# An antibody Fv against a thiamine-binding domain protein

An arginine stands on a strand of the target, a thiamine-binding protein domain-containing protein from Eubacteriales, with glutamates just before it and a methionine and a phenylalanine just after. That stretch and the helices beside it form the site for an antibody Fv. All structures and effects here come from a prediction model, and real binding may differ.

Target sequence: MYGAEIKLVIGEEEDGWGWIMSRMCDDLIESVQQYVMGYYDKILGYEVERMFNEITIRMLSGREDIINDVAGIVEEQVGAKGKIYKLQIRSPLPSENKI

Starting Fv: VH: QVHLVQSGAEVKEPGSSVTVSCKASGGFSKNDIVSWVRQAPGQGLEWMGGIFLISNATTSAQRFQGRVTFTADESTTTVYMDLSSLRSDDTAVYYCARVGYRITFNIGLTIAIGMDSWGQGTLVTVSS VL: EIVMTQSPATLSLSSGERATLSCRASRSVGNNLAWYQQKPGQAPRLLIYDASKRLTGFSARFAGSGSGTEFTLTISSLQSEDSAIYYCQQLSNDLPYTFGQGTKVEIK

Backbone model:
Amino acid sequence: MYGAEIKLVIGEEEDGWGWIMSRMCDDLIESVQQYVMGYYDKILGYEVERMFNEITIRMLSGREDIINDVAGIVEEQVGAKGKIYKLQIRSPLPSENKI
Amino acid sequence: QVHLVQSGAEVKEPGSSVTVSCKASGGFSKNDIVSWVRQAPGQGLEWMGGIFLISNATTSAQRFQGRVTFTADESTTTVYMDLSSLRSDDTAVYYCARVGYRITFNIGLTIAIGMDSWGQGTLVTVSS
Amino acid sequence: EIVMTQSPATLSLSSGERATLSCRASRSVGNNLAWYQQKPGQAPRLLIYDASKRLTGFSARFAGSGSGTEFTLTISSLQSEDSAIYYCQQLSNDLPYTFGQGTKVEIK
Repeated sequence: MYGAEIKLVIGEEEDGWGWIMSRMCDDLIESVQQYVMGYYDKILGYEVERMFNEITIRMLSGREDIINDVAGIVEEQVGAKGKIYKLQIRSPLPSENKI
Repeated sequence: QVHLVQSGAEVKEPGSSVTVSCKASGGFSKNDIVSWVRQAPGQGLEWMGGIFLISNATTSAQRFQGRVTFTADESTTTVYMDLSSLRSDDTAVYYCARVGYRITFNIGLTIAIGMDSWGQGTLVTVSS
Repeated sequence: EIVMTQSPATLSLSSGERATLSCRASRSVGNNLAWYQQKPGQAPRLLIYDASKRLTGFSARFAGSGSGTEFTLTISSLQSEDSAIYYCQQLSNDLPYTFGQGTKVEIK
């Protein structure tokens, strides 16, 4: 069972990309959610948070390739206009069966 | 950061209405939730209600129901608060704020988690 | 409606001291609790959400804790720029999203 936490920021500190930033956040969240819905029976947990221009995605799945695919979608959508500053993938310990 | 810019201060007569506008510098996203909070001089913060931009659904604190209306323009660039039947105890600074959110796949629920961006505030003074 | 009660009303301390601010809810709000800092003439700033998650841009000196009905904001080494009014707010499913009345923190 694999867990993932992906933290990213869209735009930079002094943001001249206001409405583009809002649209990019929406597009990124929607792209990840569309992928995840296609694999709902393989995903035990999925959560997205948005605060300012920061997005956090948390996932739990028995399939590491699904987690890696989500990371790839995030990297593609962020491109040069943001930064992924945390990507943590771990196998749960035998005593950790749930999010 | 996203900056929220509100309309200027207003001086109003009792019984009249006021409209306060709130613009996001980069526009609001379709998933944004905008809340309104007021603060009377020397007093604390009072949540008034808000609008879900994806549906235009609104909610308001019961004490303002019938007097307050929240709207957004078609482009979701600007959100408005209309407060009617003004009285002197409505004198306050009125803030708009964008609300941070969490979406959980298994529950399908959007949850407000904190007001992460605030406008500069609009002083509304109701003369006695 | 959930009533949020903050104590003390005013906390007057020397620079470098540890400040402890309390917030109590009249019914359980789980972890759906935010803290805000407001300096004179300014809009509030979100400091902590989910009871303990500090926003980027605030020093690690700020820590939130608690759940259910009892919550604490701690400032581990008070600095002059921390002088402000601090509000808690519940954001549970019980509308309205009520604020506490605030705790004023001031430096002697």

Numbering is sequential along each chain. Binder residues are marked VH or VL, and unmarked residues belong to the target. At the start, VH Tyr101, Ile103 and Phe105 in CDR-H3 make backbone hydrogen bonds with Arg50, Val48 and Tyr46. Each design is built on, and compared with, the best so far, called the incumbent.

## CDR-H3 along the target strand

The first design has glycine in place of VH Phe105, and predicted binding is about the same. The ring's packing against Val36, Met37, Tyr40 and Tyr46 disappears, but the backbone hydrogen bond to Tyr46 survives, and VH Asn106 now rests against Tyr40. The ring therefore seems dispensable here. The starting Fv remains the incumbent.

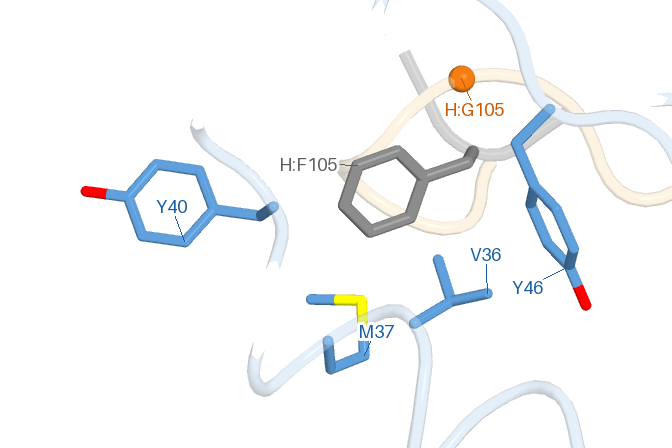
Glycine in place of VH Phe105 near Val36, Met37, Tyr40 and Tyr46, with the old side chain gray, the new one orange and target residues blue. Dashes in these pictures mark polar contacts in a single prediction; the text follows the consensus of the predictions, so the two can differ.

With tryptophan in place of VH Gly100, predicted binding is weaker. The glycine only grazes Arg50 and Met51, and the variant cannot be placed on the target with confidence. There may be little room for a side chain here, or the loop may need glycine's backbone freedom. Glycine stays.

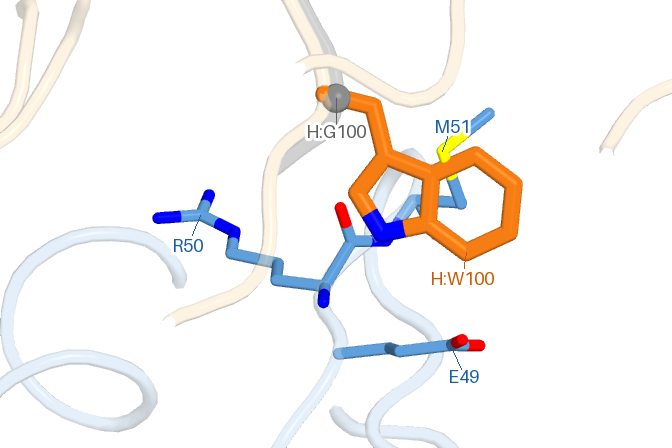
Tryptophan in place of VH Gly100, laid onto the earlier pose beside Glu49, Arg50 and Met51.

Serine in place of VH Val99 makes predicted binding much stronger. Neither residue keeps a steady contact with the target, so direct contacts do not explain the gain. Further along the loop, VH Tyr101 now packs against Ile29 and VH Phe105 against Ile43, suggesting that the smaller, polar residue lets CDR-H3 settle differently. This design becomes the incumbent.

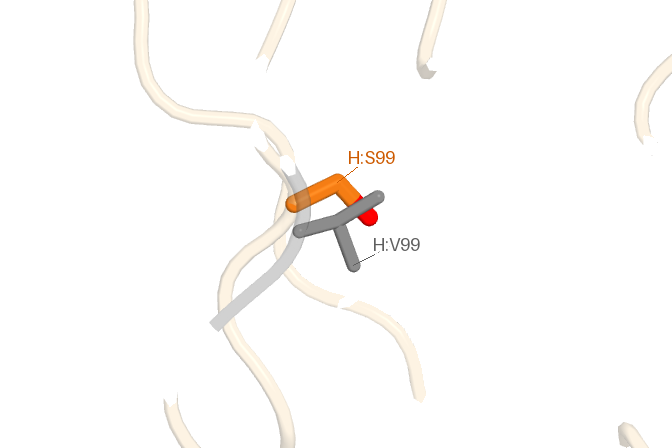
Serine in place of VH Val99, with no target residue close enough to draw.

## The base of CDR-H3 and neighbouring loops

Next comes glutamate in place of VH Asp116, and predicted binding is stronger. Like aspartate, it lies against Met51 and Phe52 and hydrogen-bonds to the Phe52 backbone, but it also forms a salt bridge with Arg50. VH Ser99 gains a backbone hydrogen bond to Arg50 as well, and VH Arg98 bonds to Ser22. The extra methylene probably supplies useful reach. Glutamate joins VH Ser99 in the new incumbent.

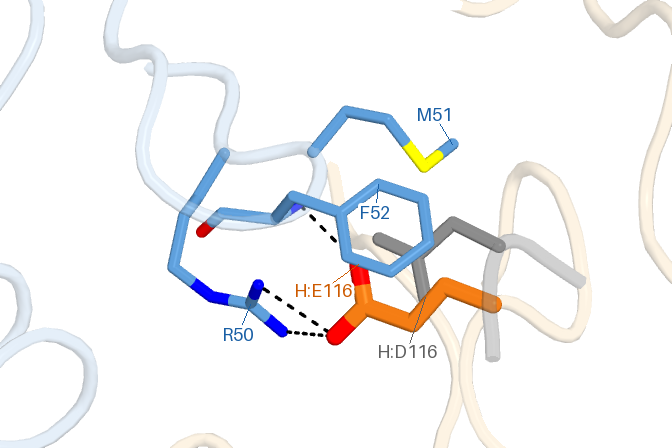
Glutamate in place of VH Asp116, with Arg50, Met51 and Phe52.

Leucine in place of VL Asn93 leaves predicted binding essentially unchanged. This CDR-L3 position has no lasting contact with the target in either form, so the added hydrophobic surface apparently finds no partner. The replacement is not kept.

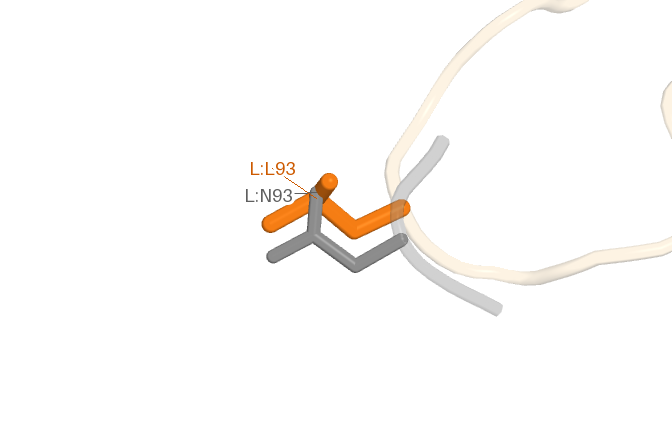
Leucine in place of VL Asn93, with no target residue within drawing range.

For phenylalanine in place of VH Asp32 together with arginine in place of VH Glu116, the model predicts weaker binding. Both acids had formed salt bridges with Arg50. The CDR-H1 phenylalanine merely packs against it, while the new arginine still lies on Met51 and Phe52 but lacks the hydrogen bond to the Phe52 backbone. The pose shifts. Stripping negative charge from around Arg50 is a plausible cause, though neither replacement is isolated. Both are dropped.

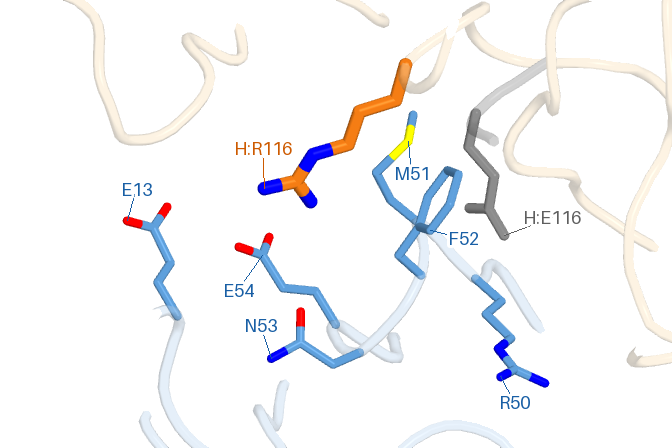
Arginine in place of VH Glu116, with target residues including Arg50, Met51, Phe52 and Glu54.

## The strand pairing and its flanks

Predicted binding holds level with leucine in place of VH Ile103. The backbone hydrogen bond to Val48 persists, and leucine adds side-chain packing against that valine to no evident benefit. Either aliphatic isomer seems to suit the position, and the incumbent keeps isoleucine.

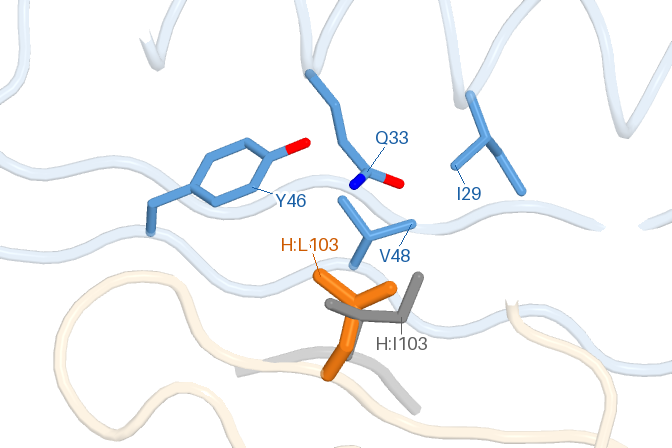
Leucine in place of VH Ile103, with Ile29, Gln33, Tyr46 and Val48.

Leucine in place of VH Gly114 gives weaker predicted binding. Where glycine only brushed Met51, leucine packs against it, but VH Glu116 and VL Leu46 lose their own packing on that methionine, and VL Tyr49 loses a hydrogen bond to Glu49. The new side chain appears to displace neighbours that already cover Met51. It is set aside.

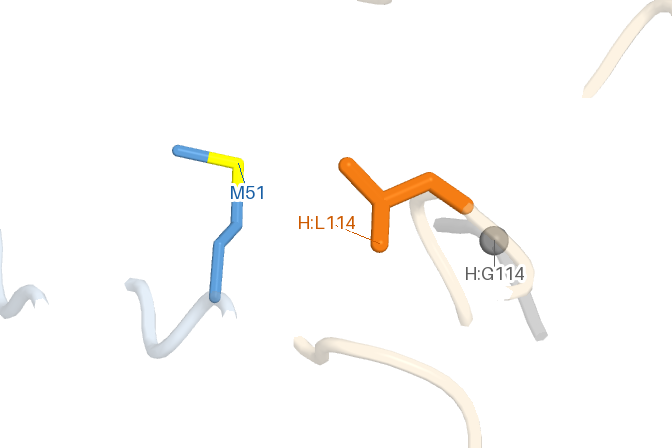
Leucine in place of VH Gly114, beside Met51.

Another design combines arginine in place of VH Tyr101 with glycine in place of VL Lys53, and its predicted binding is weaker. Arginine keeps the backbone bond to Arg50 and finds a salt bridge with Asp26, but it gives up tyrosine's packing on Ile29 and Arg50 and brings positive charge close to the latter. Glycine removes the CDR-L2 salt bridge to Glu49, and the bridge from VH Asp32 to Arg50 also goes. Either replacement could be responsible, and neither is kept.

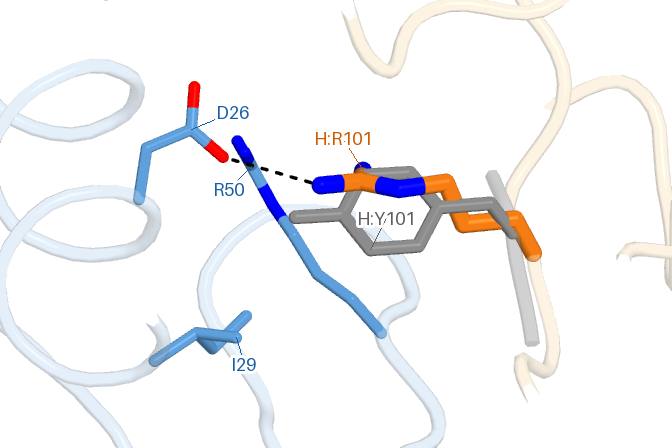
Arginine in place of VH Tyr101, with Asp26, Ile29 and Arg50.

With tyrosine in place of VH Glu116, predicted binding hardly moves. The ring packs on Met51 and Phe52 without glutamate's salt bridge to Arg50 or its hydrogen bond to the Phe52 backbone. That bridge is thus not essential in the model, perhaps because aromatic packing compensates. The incumbent retains glutamate.

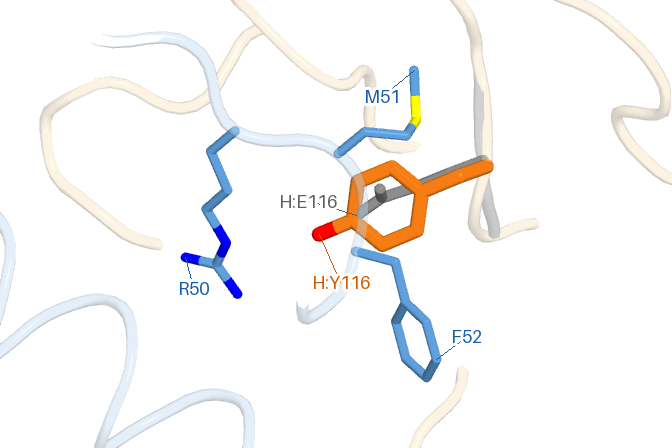
Tyrosine in place of VH Glu116, with Arg50, Met51 and Phe52.

Lysine in place of VH Gly100 leads to much weaker predicted binding. Glycine's slight contact with Arg50 and Met51 gives way to a complex with no reliable pose. Repulsion from Arg50 could contribute, but neutral tryptophan also did poorly, which points toward size or backbone shape. Lysine is discarded.

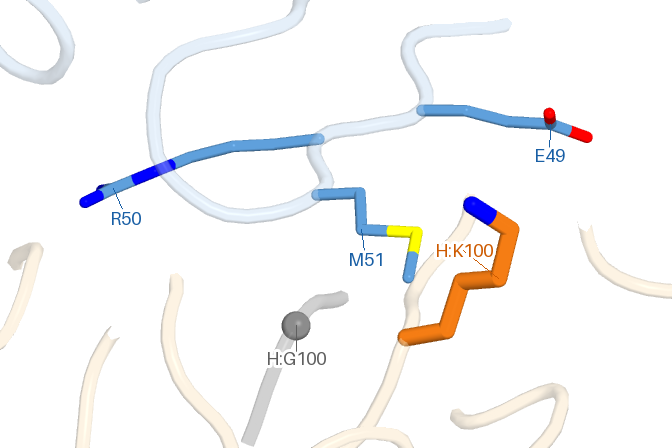
Lysine in place of VH Gly100, near Glu49, Arg50 and Met51.

## The tip and stem of CDR-H3

Pairing tyrosine in place of VH Phe105 with aspartate in place of VH Glu116 weakens predicted binding. In the incumbent, the phenylalanine's only steady contact is by now its backbone bond to Tyr46. Tyrosine keeps this, hydrogen-bonds to Gln33, and packs on Gln33, Tyr46 and Val48. The shorter acid loses its bridge to Arg50, and the bonds from VH Asp32 and VH Ser99 to that arginine vanish too. The earlier comparison of the two acids makes aspartate the likelier cause, but tyrosine is not tested alone here. The incumbent stands.

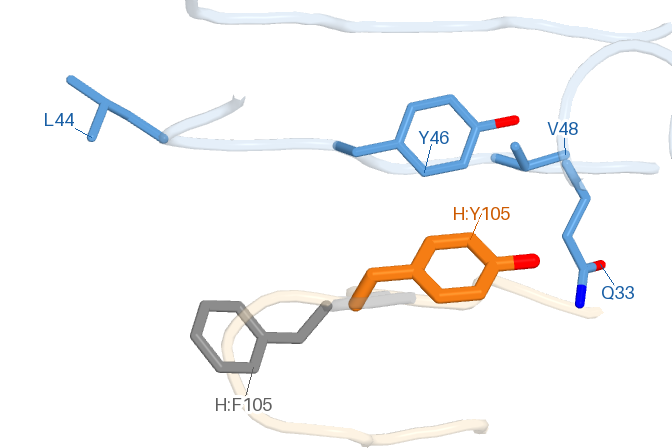
Tyrosine in place of VH Phe105, with Gln33, Leu44, Tyr46 and Val48.

When the replacement is glutamate in place of VH Gly100, predicted binding is far weaker. An acid might seem a natural partner for the Arg50 that glycine skims, yet no trustworthy pose emerges. With aromatic, basic and acidic side chains all unfavourable, limited space or a need for glycine's conformation fits better than charge. Glycine is retained.

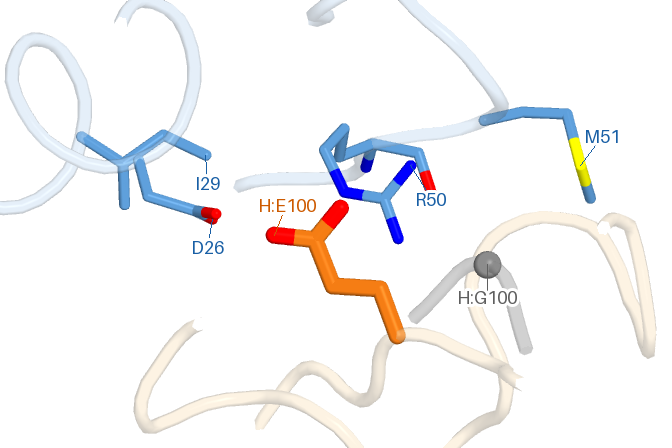
Glutamate in place of VH Gly100, laid onto the earlier pose with Asp26, Ile29, Arg50 and Met51.

Aspartate in place of VH Ser117 makes no appreciable difference to predicted binding. Both residues sit at the fringe of Phe52, making only faint contact, and the new charge gains no partner on the target. Serine stays.

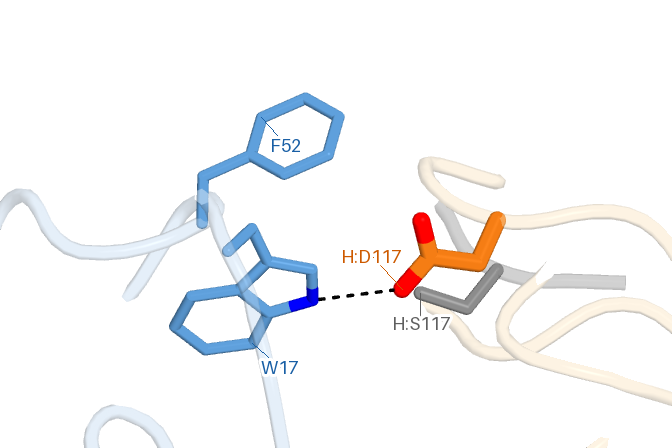
Aspartate in place of VH Ser117, with Trp17 and Phe52.

A design with leucine in place of VH Phe105 and alanine in place of VL Leu55 has stronger predicted binding. The leucine preserves the backbone bond to Tyr46 and adds packing on Gln33 and Tyr46. Next door, VH Asn106 gains hydrogen bonds to the backbones of Leu44 and Tyr46 and rests on Gly45. In CDR-L2, alanine still packs against Phe52, as the larger residue did. Closer seating of the loop tip may explain the gain, but the credit cannot be divided between the replacements. Both enter the incumbent.

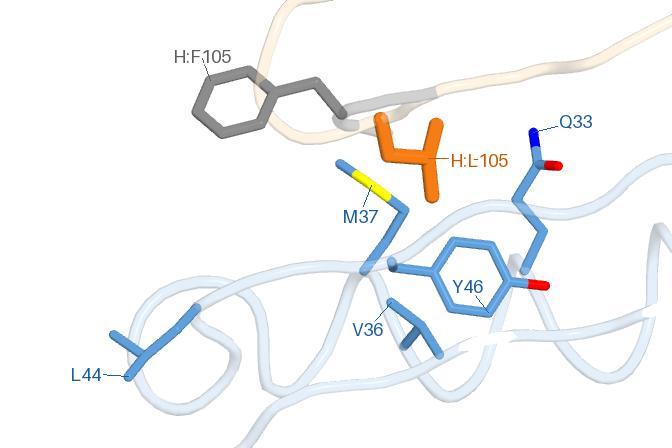
Leucine in place of VH Phe105, with Gln33, Val36, Met37, Leu44 and Tyr46.

Tryptophan in place of VH Arg98, along with threonine in place of VH Gly114, leaves predicted binding much weaker. The arginine had hydrogen-bonded to Ser22 despite lying near the like charge of Arg50, and the glycine had just reached Met51. The variant's placement is too uncertain for its contacts to be read. Crowding at the loop's base is possible, as suspected for leucine at VH 114, but either replacement could be the cause. Neither is carried forward.

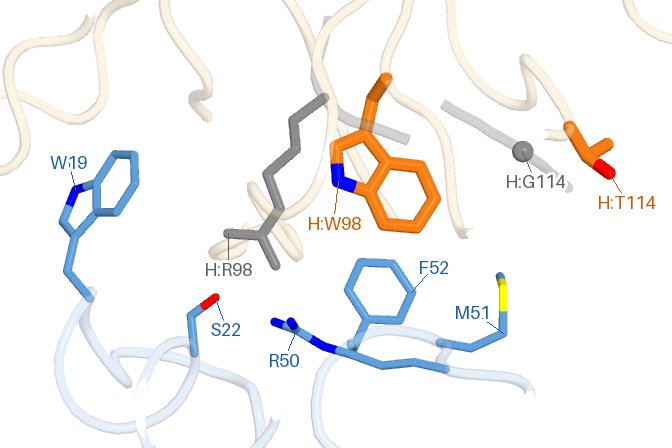
Tryptophan in place of VH Arg98 and threonine in place of VH Gly114, with Trp19, Ser22, Arg50, Met51 and Phe52.

## The whole interface

The best design overall carries VH Ser99, VH Leu105, VH Glu116 and VL Ala55. Its predicted binding is much stronger than that of the starting Fv, and its interface is modelled with confidence.

Final Fv: VH: QVHLVQSGAEVKEPGSSVTVSCKASGGFSKNDIVSWVRQAPGQGLEWMGGIFLISNATTSAQRFQGRVTFTADESTTTVYMDLSSLRSDDTAVYYCARSGYRITLNIGLTIAIGMESWGQGTLVTVSS VL: EIVMTQSPATLSLSSGERATLSCRASRSVGNNLAWYQQKPGQAPRLLIYDASKRATGFSARFAGSGSGTEFTLTISSLQSEDSAIYYCQQLSNDLPYTFGQGTKVEIK

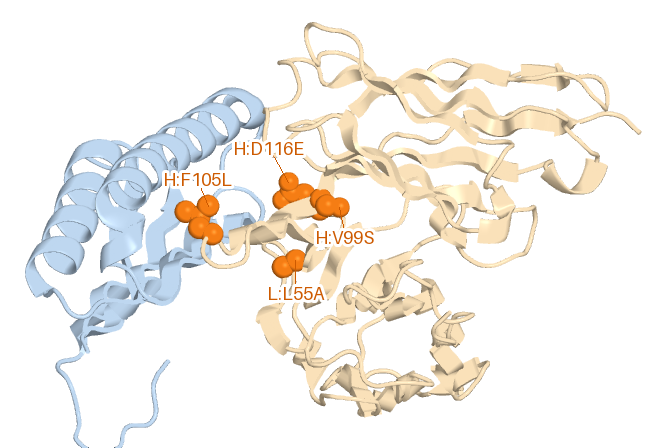
The final complex, with the target pale blue, the binder pale orange and the side chains that differ from the start as orange spheres.

The predictions favor a CDR-H3 that pairs with the target backbone at Tyr46, Val48 and Arg50, through VH 105, 103 and 101. Tyrosine at VH 101 also covers Ile29 and Arg50, isoleucine or leucine serves at VH 103, and VH Asn106 bonds to the backbone near the tip. VH 105 tolerates even glycine, though the best design has leucine there, together with VL Ala55. At VH 99, serine is strongly preferred to valine.

Around Arg50, the favored arrangement has VH Asp32 and glutamate at VH 116, where tyrosine does about as well and aspartate less well. VH Arg102 and VL Lys53 meet the acidic patch at Glu47 and Glu49, while VH Ile113, VL Leu46, VL Tyr49 and VL Ala55 share the hydrophobic surface of Met51 and Phe52. The VH framework also packs against Trp19, a contact that no replacement probes directly.

Above all, the predictions argue against replacing VH Gly100, and against bulk at VH Gly114. Designs that bring new positive charge toward Arg50 or replace VH Arg98 also fare worse, though always with a second replacement present.